# Refining a Nanobody Against a DUF3467 Domain-Containing Protein

The target was a DUF3467 domain-containing protein from the Bacteroidota/Chlorobiota group; the sequence shown may be one domain of it. The binder was a nanobody, a single antibody domain that contacts its target mainly through three loops, CDR1, CDR2 and CDR3. Both chains are numbered sequentially from their first residue.

Target sequence: MTLIEAERHENIVTVTTDTKKRMYAVIHLAVPAGFDPSDFDLTRVGAQSWTLTFDDATTAHRFKRLMDEAERLVAQESSKVAP

Starting nanobody sequence: EVQLVESGGGLVQPGGSLRLSCAASGGTPSNNFRGWFRQAPGKEREFVAAIFLDTGLTAYADSVKGRFTISADNSKNTAYLQMNSLKPEDTAVYYCAKKEGRSSKDWGQGTLVTVSS

This is the structural model for those sequences.
Amino acid sequence: MTLIEAERHENIVTVTTDTKKRMYAVIHLAVPAGFDPSDFDLTRVGAQSWTLTFDDATTAHRFKRLMDEAERLVAQESSKVAP
Amino acid sequence: EVQLVESGGGLVQPGGSLRLSCAASGGTPSNNFRGWFRQAPGKEREFVAAIFLDTGLTAYADSVKGRFTISADNSKNTAYLQMNSLKPEDTAVYYCAKKEGRSSKDWGQGTLVTVSS
């Protein structure tokens, strides 16, 4: 089960999470990770699916990698049992 | 063309409160981002708070979490920053910002907040 899913296309990352609480948590992770909230726009595309539009593809790629790392850590903590 | 006008700054004692306003005019905003930044003398401009209108999601700098609250009134095209429990280190010129297109932000002229005993 994927708790944080991130798909990147050019300068856009779409993030889908299993809960709204987790969506807020992963977006709030962006500031300590060095992403200025003013460097992207945020649009809701579903109840727990939000799109971040960055200024360039390099920044978007960096954010996608952050989301992939967050998923790895969360999945590792929340599941010691097979899906 | 969208213009941003900040208001609500002033002199306040430590522990006091202020509410800043940022009115946008002169066009229809094309994005969801609305934010507040501040710049103290001799320091770089730093992020304070943001709200994304479509989602209602807010973000805060660690230094202001629990003390500041950003909000927006979309019908008035206005964002607000409620600042409580003010400290001398909150002294700065506060700028509101919106994202403009892909690569730039529009800034207001700034409003000075001085927290001094």

Computation alone supplied the structures and decided whether each change strengthened, weakened or preserved binding; nothing was measured.

The modelled site on the target combined greasy and polar surface. Tyr24, Ile27, His28 and Val31 lay in a helix, with Pro37 and Ser38 in a further helical stretch. Asp41, Leu42, Thr43, Arg44, Trp50 and Thr53 belonged to strands, while Asn11, Phe40, Phe54 and Asp55 sat in loops. In the starting design, CDR1 met the target around Asp41, CDR2 covered the hydrophobic patch around Leu42 and Trp50, and CDR3 reached Ser38 and Asp55. This starting design was the first baseline. Each later design was compared with the best one so far.

## 1. p.Phe33Leu + p.Lys105Asn

This design paired a CDR1 replacement, p.Phe33Leu, with a CDR3 replacement, p.Lys105Asn. It was far inferior to the baseline by the score, so the starting design was kept. In the baseline, the binder's Phe33 packed against target Pro37 and Ser38, and its backbone hydrogen-bonded to Asp41. Binder Lys105 hydrogen-bonded to Ser38 and lay against it. The variant's pose was too uncertain to show what replaced these contacts. Leucine lacks an aromatic ring and asparagine lacks lysine's charge and length, so either loss may have mattered; the pair cannot separate them.

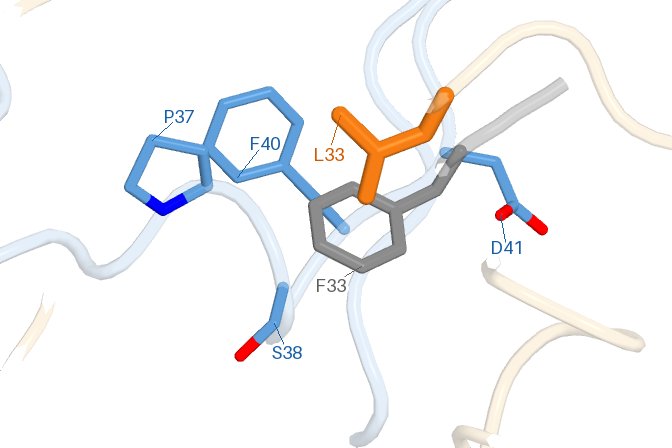
Close-up of p.Phe33Leu near target Pro37, Ser38, Phe40 and Asp41, with the old side chain in gray, the new one in orange and the target's residues in blue. Dashes in these pictures mark polar contacts in a single prediction; the text counts only contacts that most of the models share.

## 2. p.Asn31His

The second design carried a single CDR1 replacement, p.Asn31His. It underperformed the baseline in silico, and the starting design was retained. Asn31 had sat at the rim of the interface, making only marginal contact with target Asp41. No dependable pose emerged for the histidine variant, so the contacts do not explain the result. They do show that a position with little direct contact could still affect the prediction.

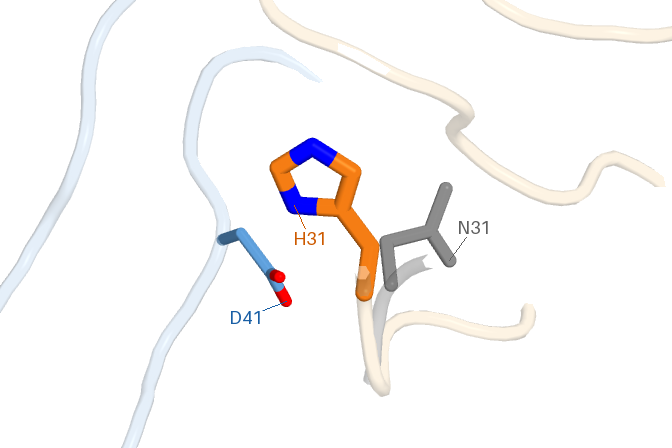
Close-up of p.Asn31His beside target Asp41.

## 3. p.Phe33Thr

Here the CDR1 replacement p.Phe33Thr was tried alone. The design was far inferior by the score, leaving the baseline unchanged. Phe33 had offered an aromatic face to target Pro37 and Ser38, besides its backbone hydrogen bond to Asp41. Threonine is smaller, more polar and not aromatic, so it probably could not supply the same packing. Its modelled placement was unreliable, however, and the loss could not be traced contact by contact.

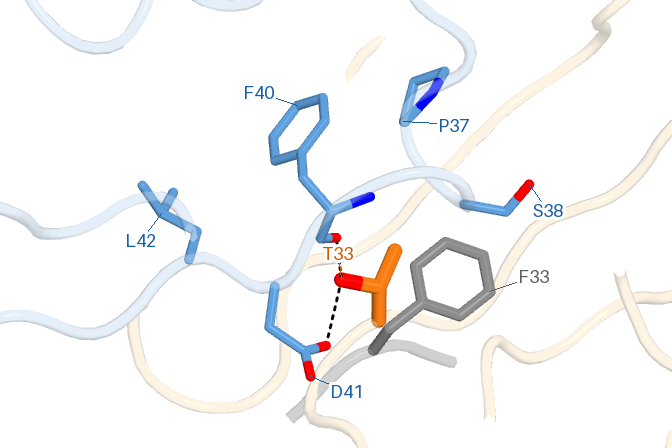
Close-up of p.Phe33Thr near target Pro37, Ser38, Phe40, Asp41 and Leu42.

## 4. p.Gly101Pro

This design changed one CDR3 residue, p.Gly101Pro. It outperformed the baseline in silico and became the new baseline. Gly101 had made no steady contact with the target, whereas Pro101 packed against target Asp41 and Thr53. Next to it, binder Arg102 gained a side-chain hydrogen bond to Asn11 and a backbone hydrogen bond to Asp55, but lost its side-chain hydrogen bond to the backbone of Asp55. Lys99 no longer packed on Phe40. One likely contribution is that proline provided a nonpolar surface where glycine had no side chain.

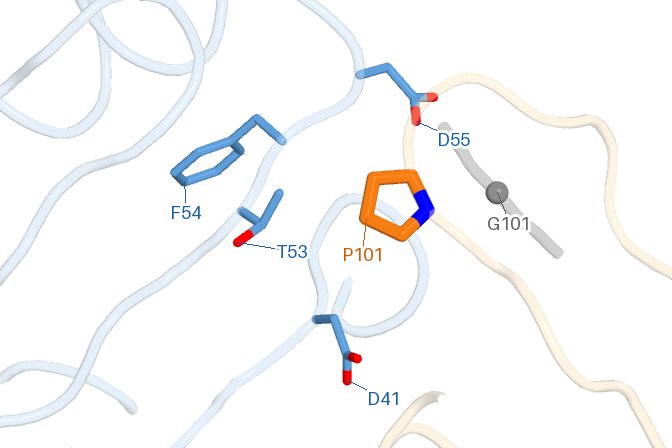
Close-up of p.Gly101Pro near target Asp41, Thr53, Phe54 and Asp55, with the old binder laid onto the new pose.

## 5. p.Phe33Tyr

With Pro101 in place, the next replacement was p.Phe33Tyr in CDR1. The resulting design was far inferior to the baseline by the score and was not carried forward. Phe33 still packed on target Pro37 and Ser38, with its backbone bonded to Asp41. Tyrosine keeps the aromatic ring but adds a polar hydroxyl group, which this packed position may not have accommodated. That remains an inference, since the variant lacked a trustworthy pose.

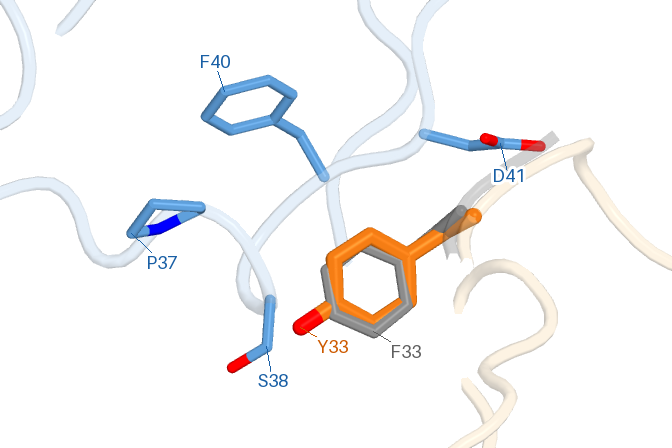
Close-up of p.Phe33Tyr near target Pro37, Ser38, Phe40 and Asp41, with the variant laid onto the earlier design's pose.

## 6. p.Arg102Phe

This design replaced a charged CDR3 residue with an aromatic one, p.Arg102Phe. In silico it underperformed by a wide margin, and the Pro101 design remained the baseline. Arg102 had hydrogen-bonded to target Asn11, packed on Asn11 and Asp55, and formed a backbone hydrogen bond to Asp55. Phenylalanine has neither the positive charge to complement Asp55 nor a side-chain group to hydrogen-bond with Asn11, which plausibly accounts for the drop. The variant's own contacts could not be assigned with confidence.

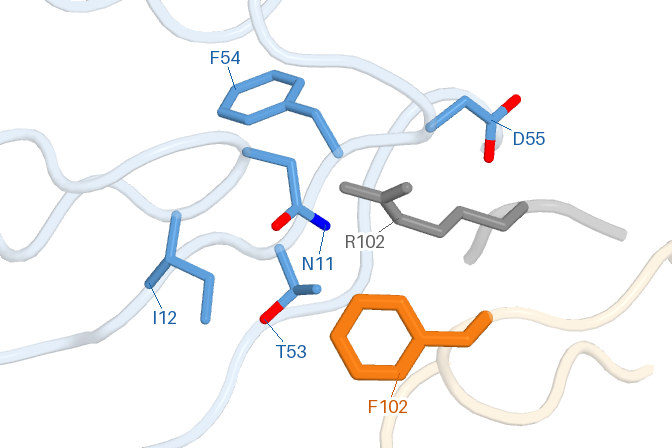
Close-up of p.Arg102Phe near target Asn11, Ile12, Thr53, Phe54 and Asp55, with the variant laid onto the earlier design's pose.

## 7. p.Asn32Phe

The replacement here was p.Asn32Phe, in CDR1. By the score the design was far inferior, so the baseline stood. Asn32 had been a polar anchor: its side chain hydrogen-bonded to Thr43 and to the backbone of Leu42, while its own backbone bonded to Asp41. Phenylalanine's side chain cannot form such hydrogen bonds, a probable reason for the loss. No reliable arrangement of the new residue was predicted.

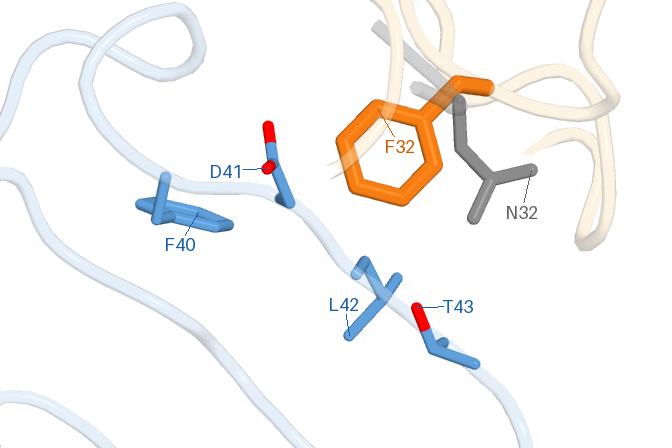
Close-up of p.Asn32Phe near target Phe40, Asp41, Leu42 and Thr43.

## 8. p.Ala59Ile

This design enlarged a small CDR2 side chain through p.Ala59Ile. It was superior to the baseline by the score and took its place, now carrying both Pro101 and Ile59. Ala59 had packed on target Pro37, and Ile59 did the same. Elsewhere, contacts were lost: Asn32 to Thr43, Phe52 to Pro37 and Pro101 to Asp41. The listed contacts therefore do not account for the gain, although isoleucine's larger nonpolar surface may have suited this greasy part of the target.

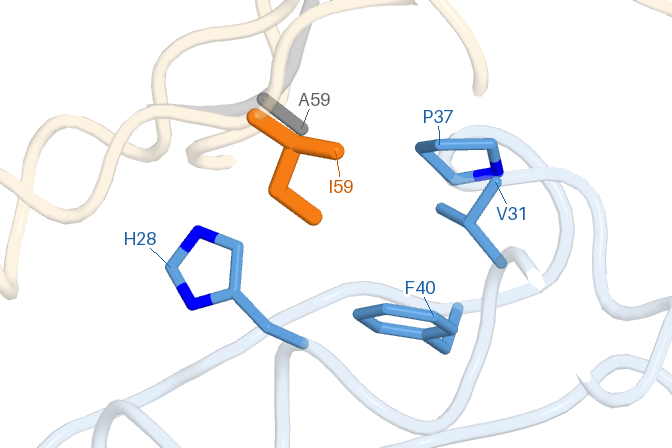
Close-up of p.Ala59Ile near target His28, Val31, Pro37 and Phe40.

## 9. p.Lys105Pro

The next design carried p.Lys105Pro near the end of CDR3. It fell far below the baseline in silico and was set aside. Lys105 had packed on target Ser38 and hydrogen-bonded to it. Proline has no polar side-chain group with which to replace that bond, which may explain the result. The pose was again too uncertain to reveal any substitute contact.

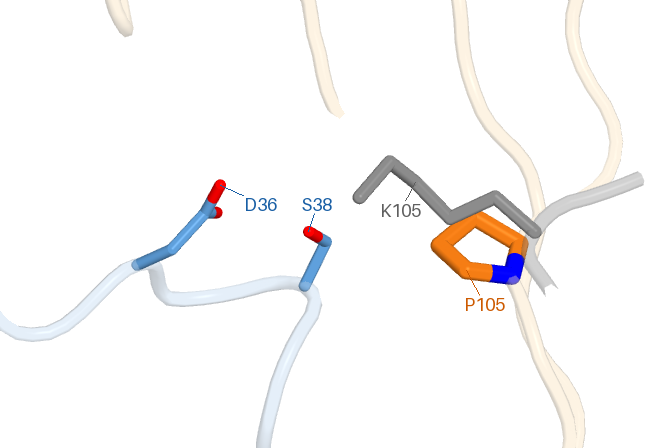
Close-up of p.Lys105Pro near target Asp36 and Ser38.

## 10. p.Thr55Trp

In CDR2, p.Thr55Trp exchanged a small side chain for a very large one. The design was far inferior by the score, and the baseline did not change. Thr55 had packed among target Leu42, Arg44 and Trp50, with a backbone hydrogen bond to Arg44. Tryptophan's bulk was probably too much for a position already in close contact, but no confident model was available to show how it would sit.

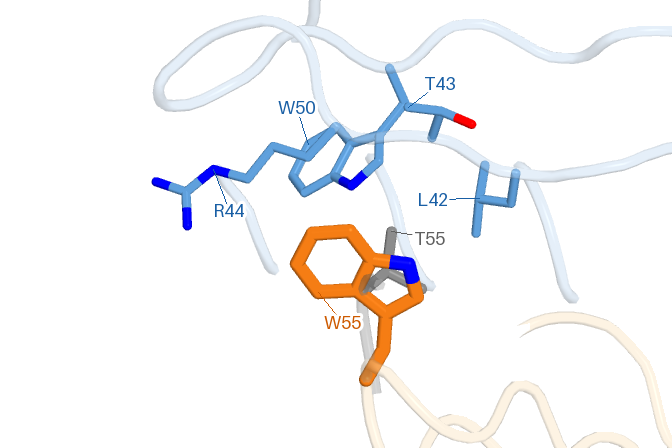
Close-up of p.Thr55Trp near target Leu42, Thr43, Arg44 and Trp50.

## 11. p.Phe52Trp

This design exchanged one aromatic CDR2 residue for a larger one, p.Phe52Trp. It underperformed the baseline in silico, so Phe52 was kept. Phe52 had packed on target Phe40, Asp41 and Leu42. Trp52 held on to Phe40 and Leu42 and reached Pro37, but no longer packed on Asp41. The neighboring Phe33 also lost its backbone hydrogen bond to Asp41. The larger ring may therefore have gained nonpolar contact at the expense of the contacts around Asp41.

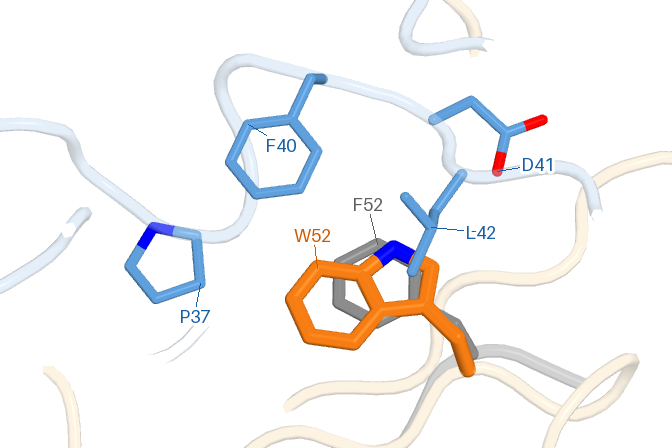
Close-up of p.Phe52Trp near target Pro37, Phe40, Asp41 and Leu42.

## 12. p.Phe33Met + p.Thr55Trp

Two replacements were combined here, p.Phe33Met in CDR1 and p.Thr55Trp in CDR2. Together they were far inferior to the baseline by the score, and neither was carried forward. Phe33 had packed on target Pro37 and Ser38, and Thr55 on Leu42, Arg44 and Trp50; both also made backbone hydrogen bonds, to Asp41 and Arg44 respectively. Because p.Thr55Trp had already failed by a wide margin alone, this design says little about methionine at position 33. Neither new side chain could be placed reliably.

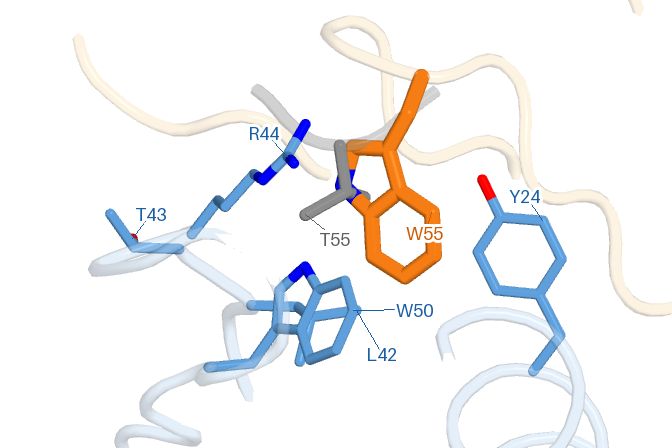
Close-up of p.Thr55Trp from the paired design, near target Tyr24, Leu42, Thr43, Arg44 and Trp50.

## 13. p.Arg102Asn

This CDR3 replacement, p.Arg102Asn, kept a polar side chain but shortened it. The design underperformed greatly in silico, leaving the baseline as it was. Arg102 had hydrogen-bonded to target Asn11, packed on Asp55 and bonded to Asp55 through its backbone. Asn102 retained only a glancing contact with Asp55. Polarity alone was evidently not enough in the model; the shorter, uncharged side chain probably lacked arginine's reach and its attraction to the acidic Asp55.

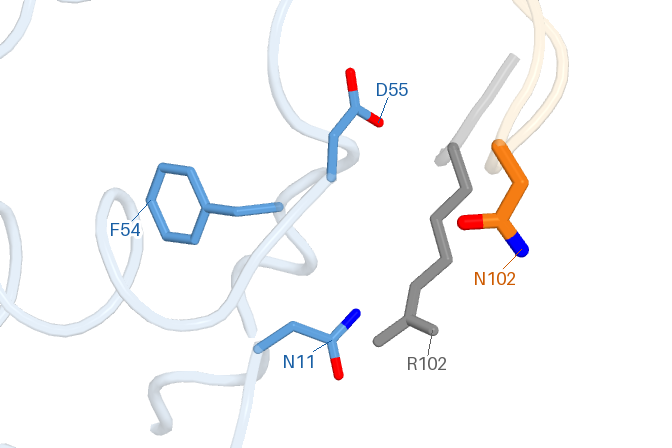
Close-up of p.Arg102Asn near target Asn11, Phe54 and Asp55.

## 14. p.Asn32Gly

Here p.Asn32Gly removed the side chain from a CDR1 position. The design was far inferior by the score and was not adopted. Asn32 had bonded to the backbone of target Leu42 through its side chain and to Asp41 through its backbone. Gly32 kept only a faint contact with Asp41. Pro101 regained its packing on Asp41, but Thr55 lost its packing on Arg44. The missing side-chain hydrogen bond is a likely part of the explanation, since glycine has nothing with which to make it.

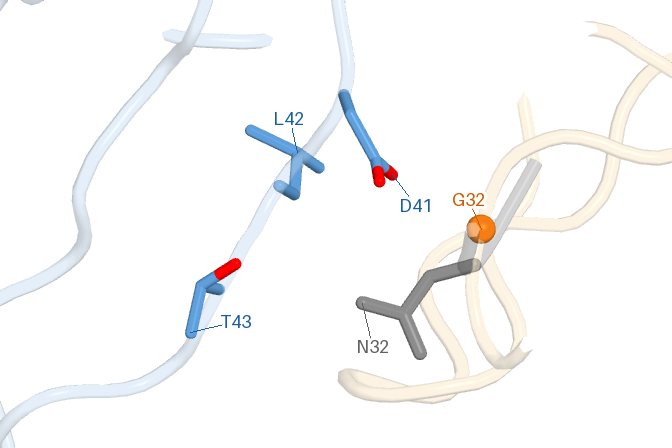
Close-up of p.Asn32Gly near target Asp41, Leu42 and Thr43.

## 15. p.Phe33Asn + p.Glu100Asp

This design joined p.Phe33Asn in CDR1 to p.Glu100Asp in CDR3. It was inferior to the baseline by the score, and the baseline was retained. Asn33 exchanged Phe33's packing on target Pro37 and Ser38 for side-chain hydrogen bonds to the backbones of Pro37 and Phe40, while the backbone bond to Asp41 survived. Residue 100 touched Asp55 only marginally before and after. Meanwhile, Arg102 lost its contacts with Asn11 and Asp55. The new polar bonds evidently did not compensate in the prediction, but the two replacements cannot be judged separately.

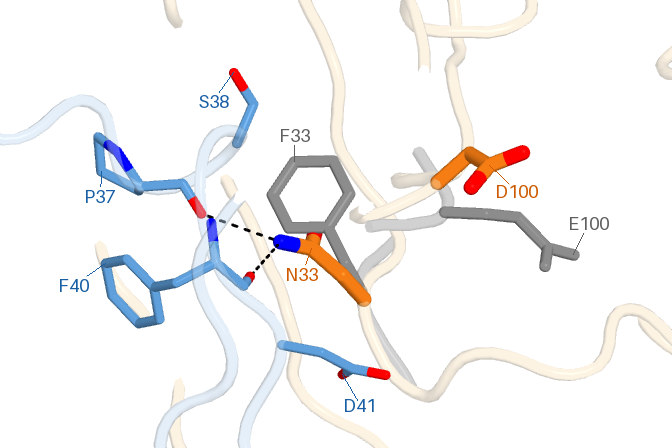
Close-up of p.Phe33Asn + p.Glu100Asp near target Pro37, Ser38, Phe40 and Asp41.

## 16. p.Asn31Ser + p.Phe52Trp

The last design combined p.Asn31Ser in CDR1 with p.Phe52Trp in CDR2. The pair outperformed the baseline in silico and replaced it. Ser31, like Asn31, only grazed target Asp41. Trp52 packed on Pro37, Phe40, Asp41 and Leu42, and its side chain hydrogen-bonded to the backbone of Phe40. Asp54 gained packing on Arg44, while Ile59 lost its contact with Pro37. Trp52 had been inferior without Ser31, so the combination mattered, perhaps because the smaller serine eased the fit. Ser31 was not tested alone.

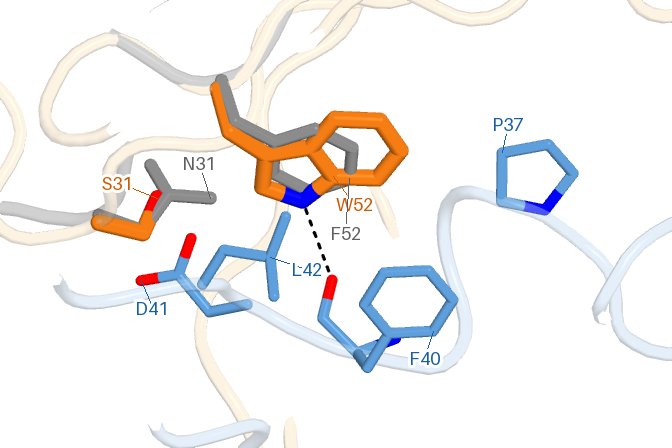
Close-up of p.Asn31Ser + p.Phe52Trp near target Pro37, Phe40, Asp41 and Leu42.

## The final design

The overall best was this last design, which was far superior to the starting nanobody by the score. It carried p.Asn31Ser, p.Phe52Trp, p.Ala59Ile and p.Gly101Pro.

Final nanobody sequence: EVQLVESGGGLVQPGGSLRLSCAASGGTPSSNFRGWFRQAPGKEREFVAAIWLDTGLTIYADSVKGRFTISADNSKNTAYLQMNSLKPEDTAVYYCAKKEPRSSKDWGQGTLVTVSS

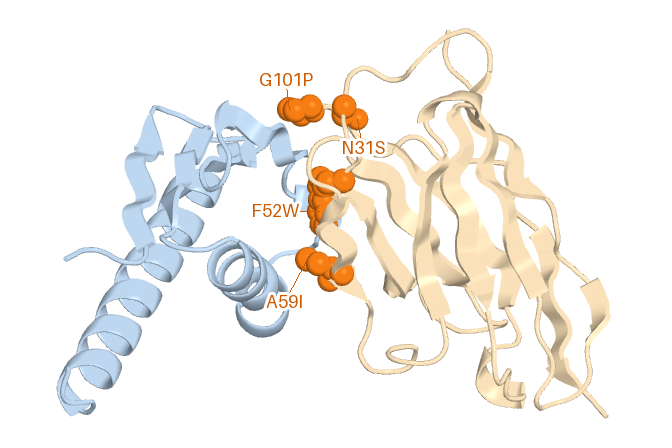
The whole final complex, with the target in pale blue, the binder in pale orange and the side chains that differ from the start shown as orange spheres.

## What this target wants from a binder

The predictions favored a binder that joined a greasy, aromatic center to well-placed polar anchors. At position 33, phenylalanine suited target Pro37 and Ser38 best among the residues tried. Threonine and tyrosine failed clearly alone; leucine, methionine and asparagine failed only in pairs, so the evidence against them is weaker. At position 52, tryptophan was favored beside Ser31 but not beside Asn31, which makes it a conditional choice. Isoleucine at 59 and proline at 101 each improved the prediction alone, consistent with a preference for more nonpolar surface there.

Polar positions were less forgiving. Position 32 favored asparagine, which bonded to the backbone of Leu42; phenylalanine and glycine both did far worse. Position 102 favored arginine, long and positively charged, near Asn11 and Asp55, and neither phenylalanine nor asparagine replaced it. Position 105 favored lysine against Ser38: proline failed alone, and asparagine failed alongside a change at 33.

Size also had limits. Threonine at 55 fitted among Leu42, Arg44 and Trp50, whereas tryptophan was strongly disfavored there. Histidine at 31 was disfavored too, though the contacts do not say why. Leu57, packed among Tyr24, Ile27, His28, Leu42 and Trp50, and Lys99, in a salt bridge with Asp55, also appeared to support the final interface, but neither was varied. For this target, then, the predictions favor keeping the anchors at 32, 33, 102 and 105, adding nonpolar surface where there is room, and avoiding bulk at 55.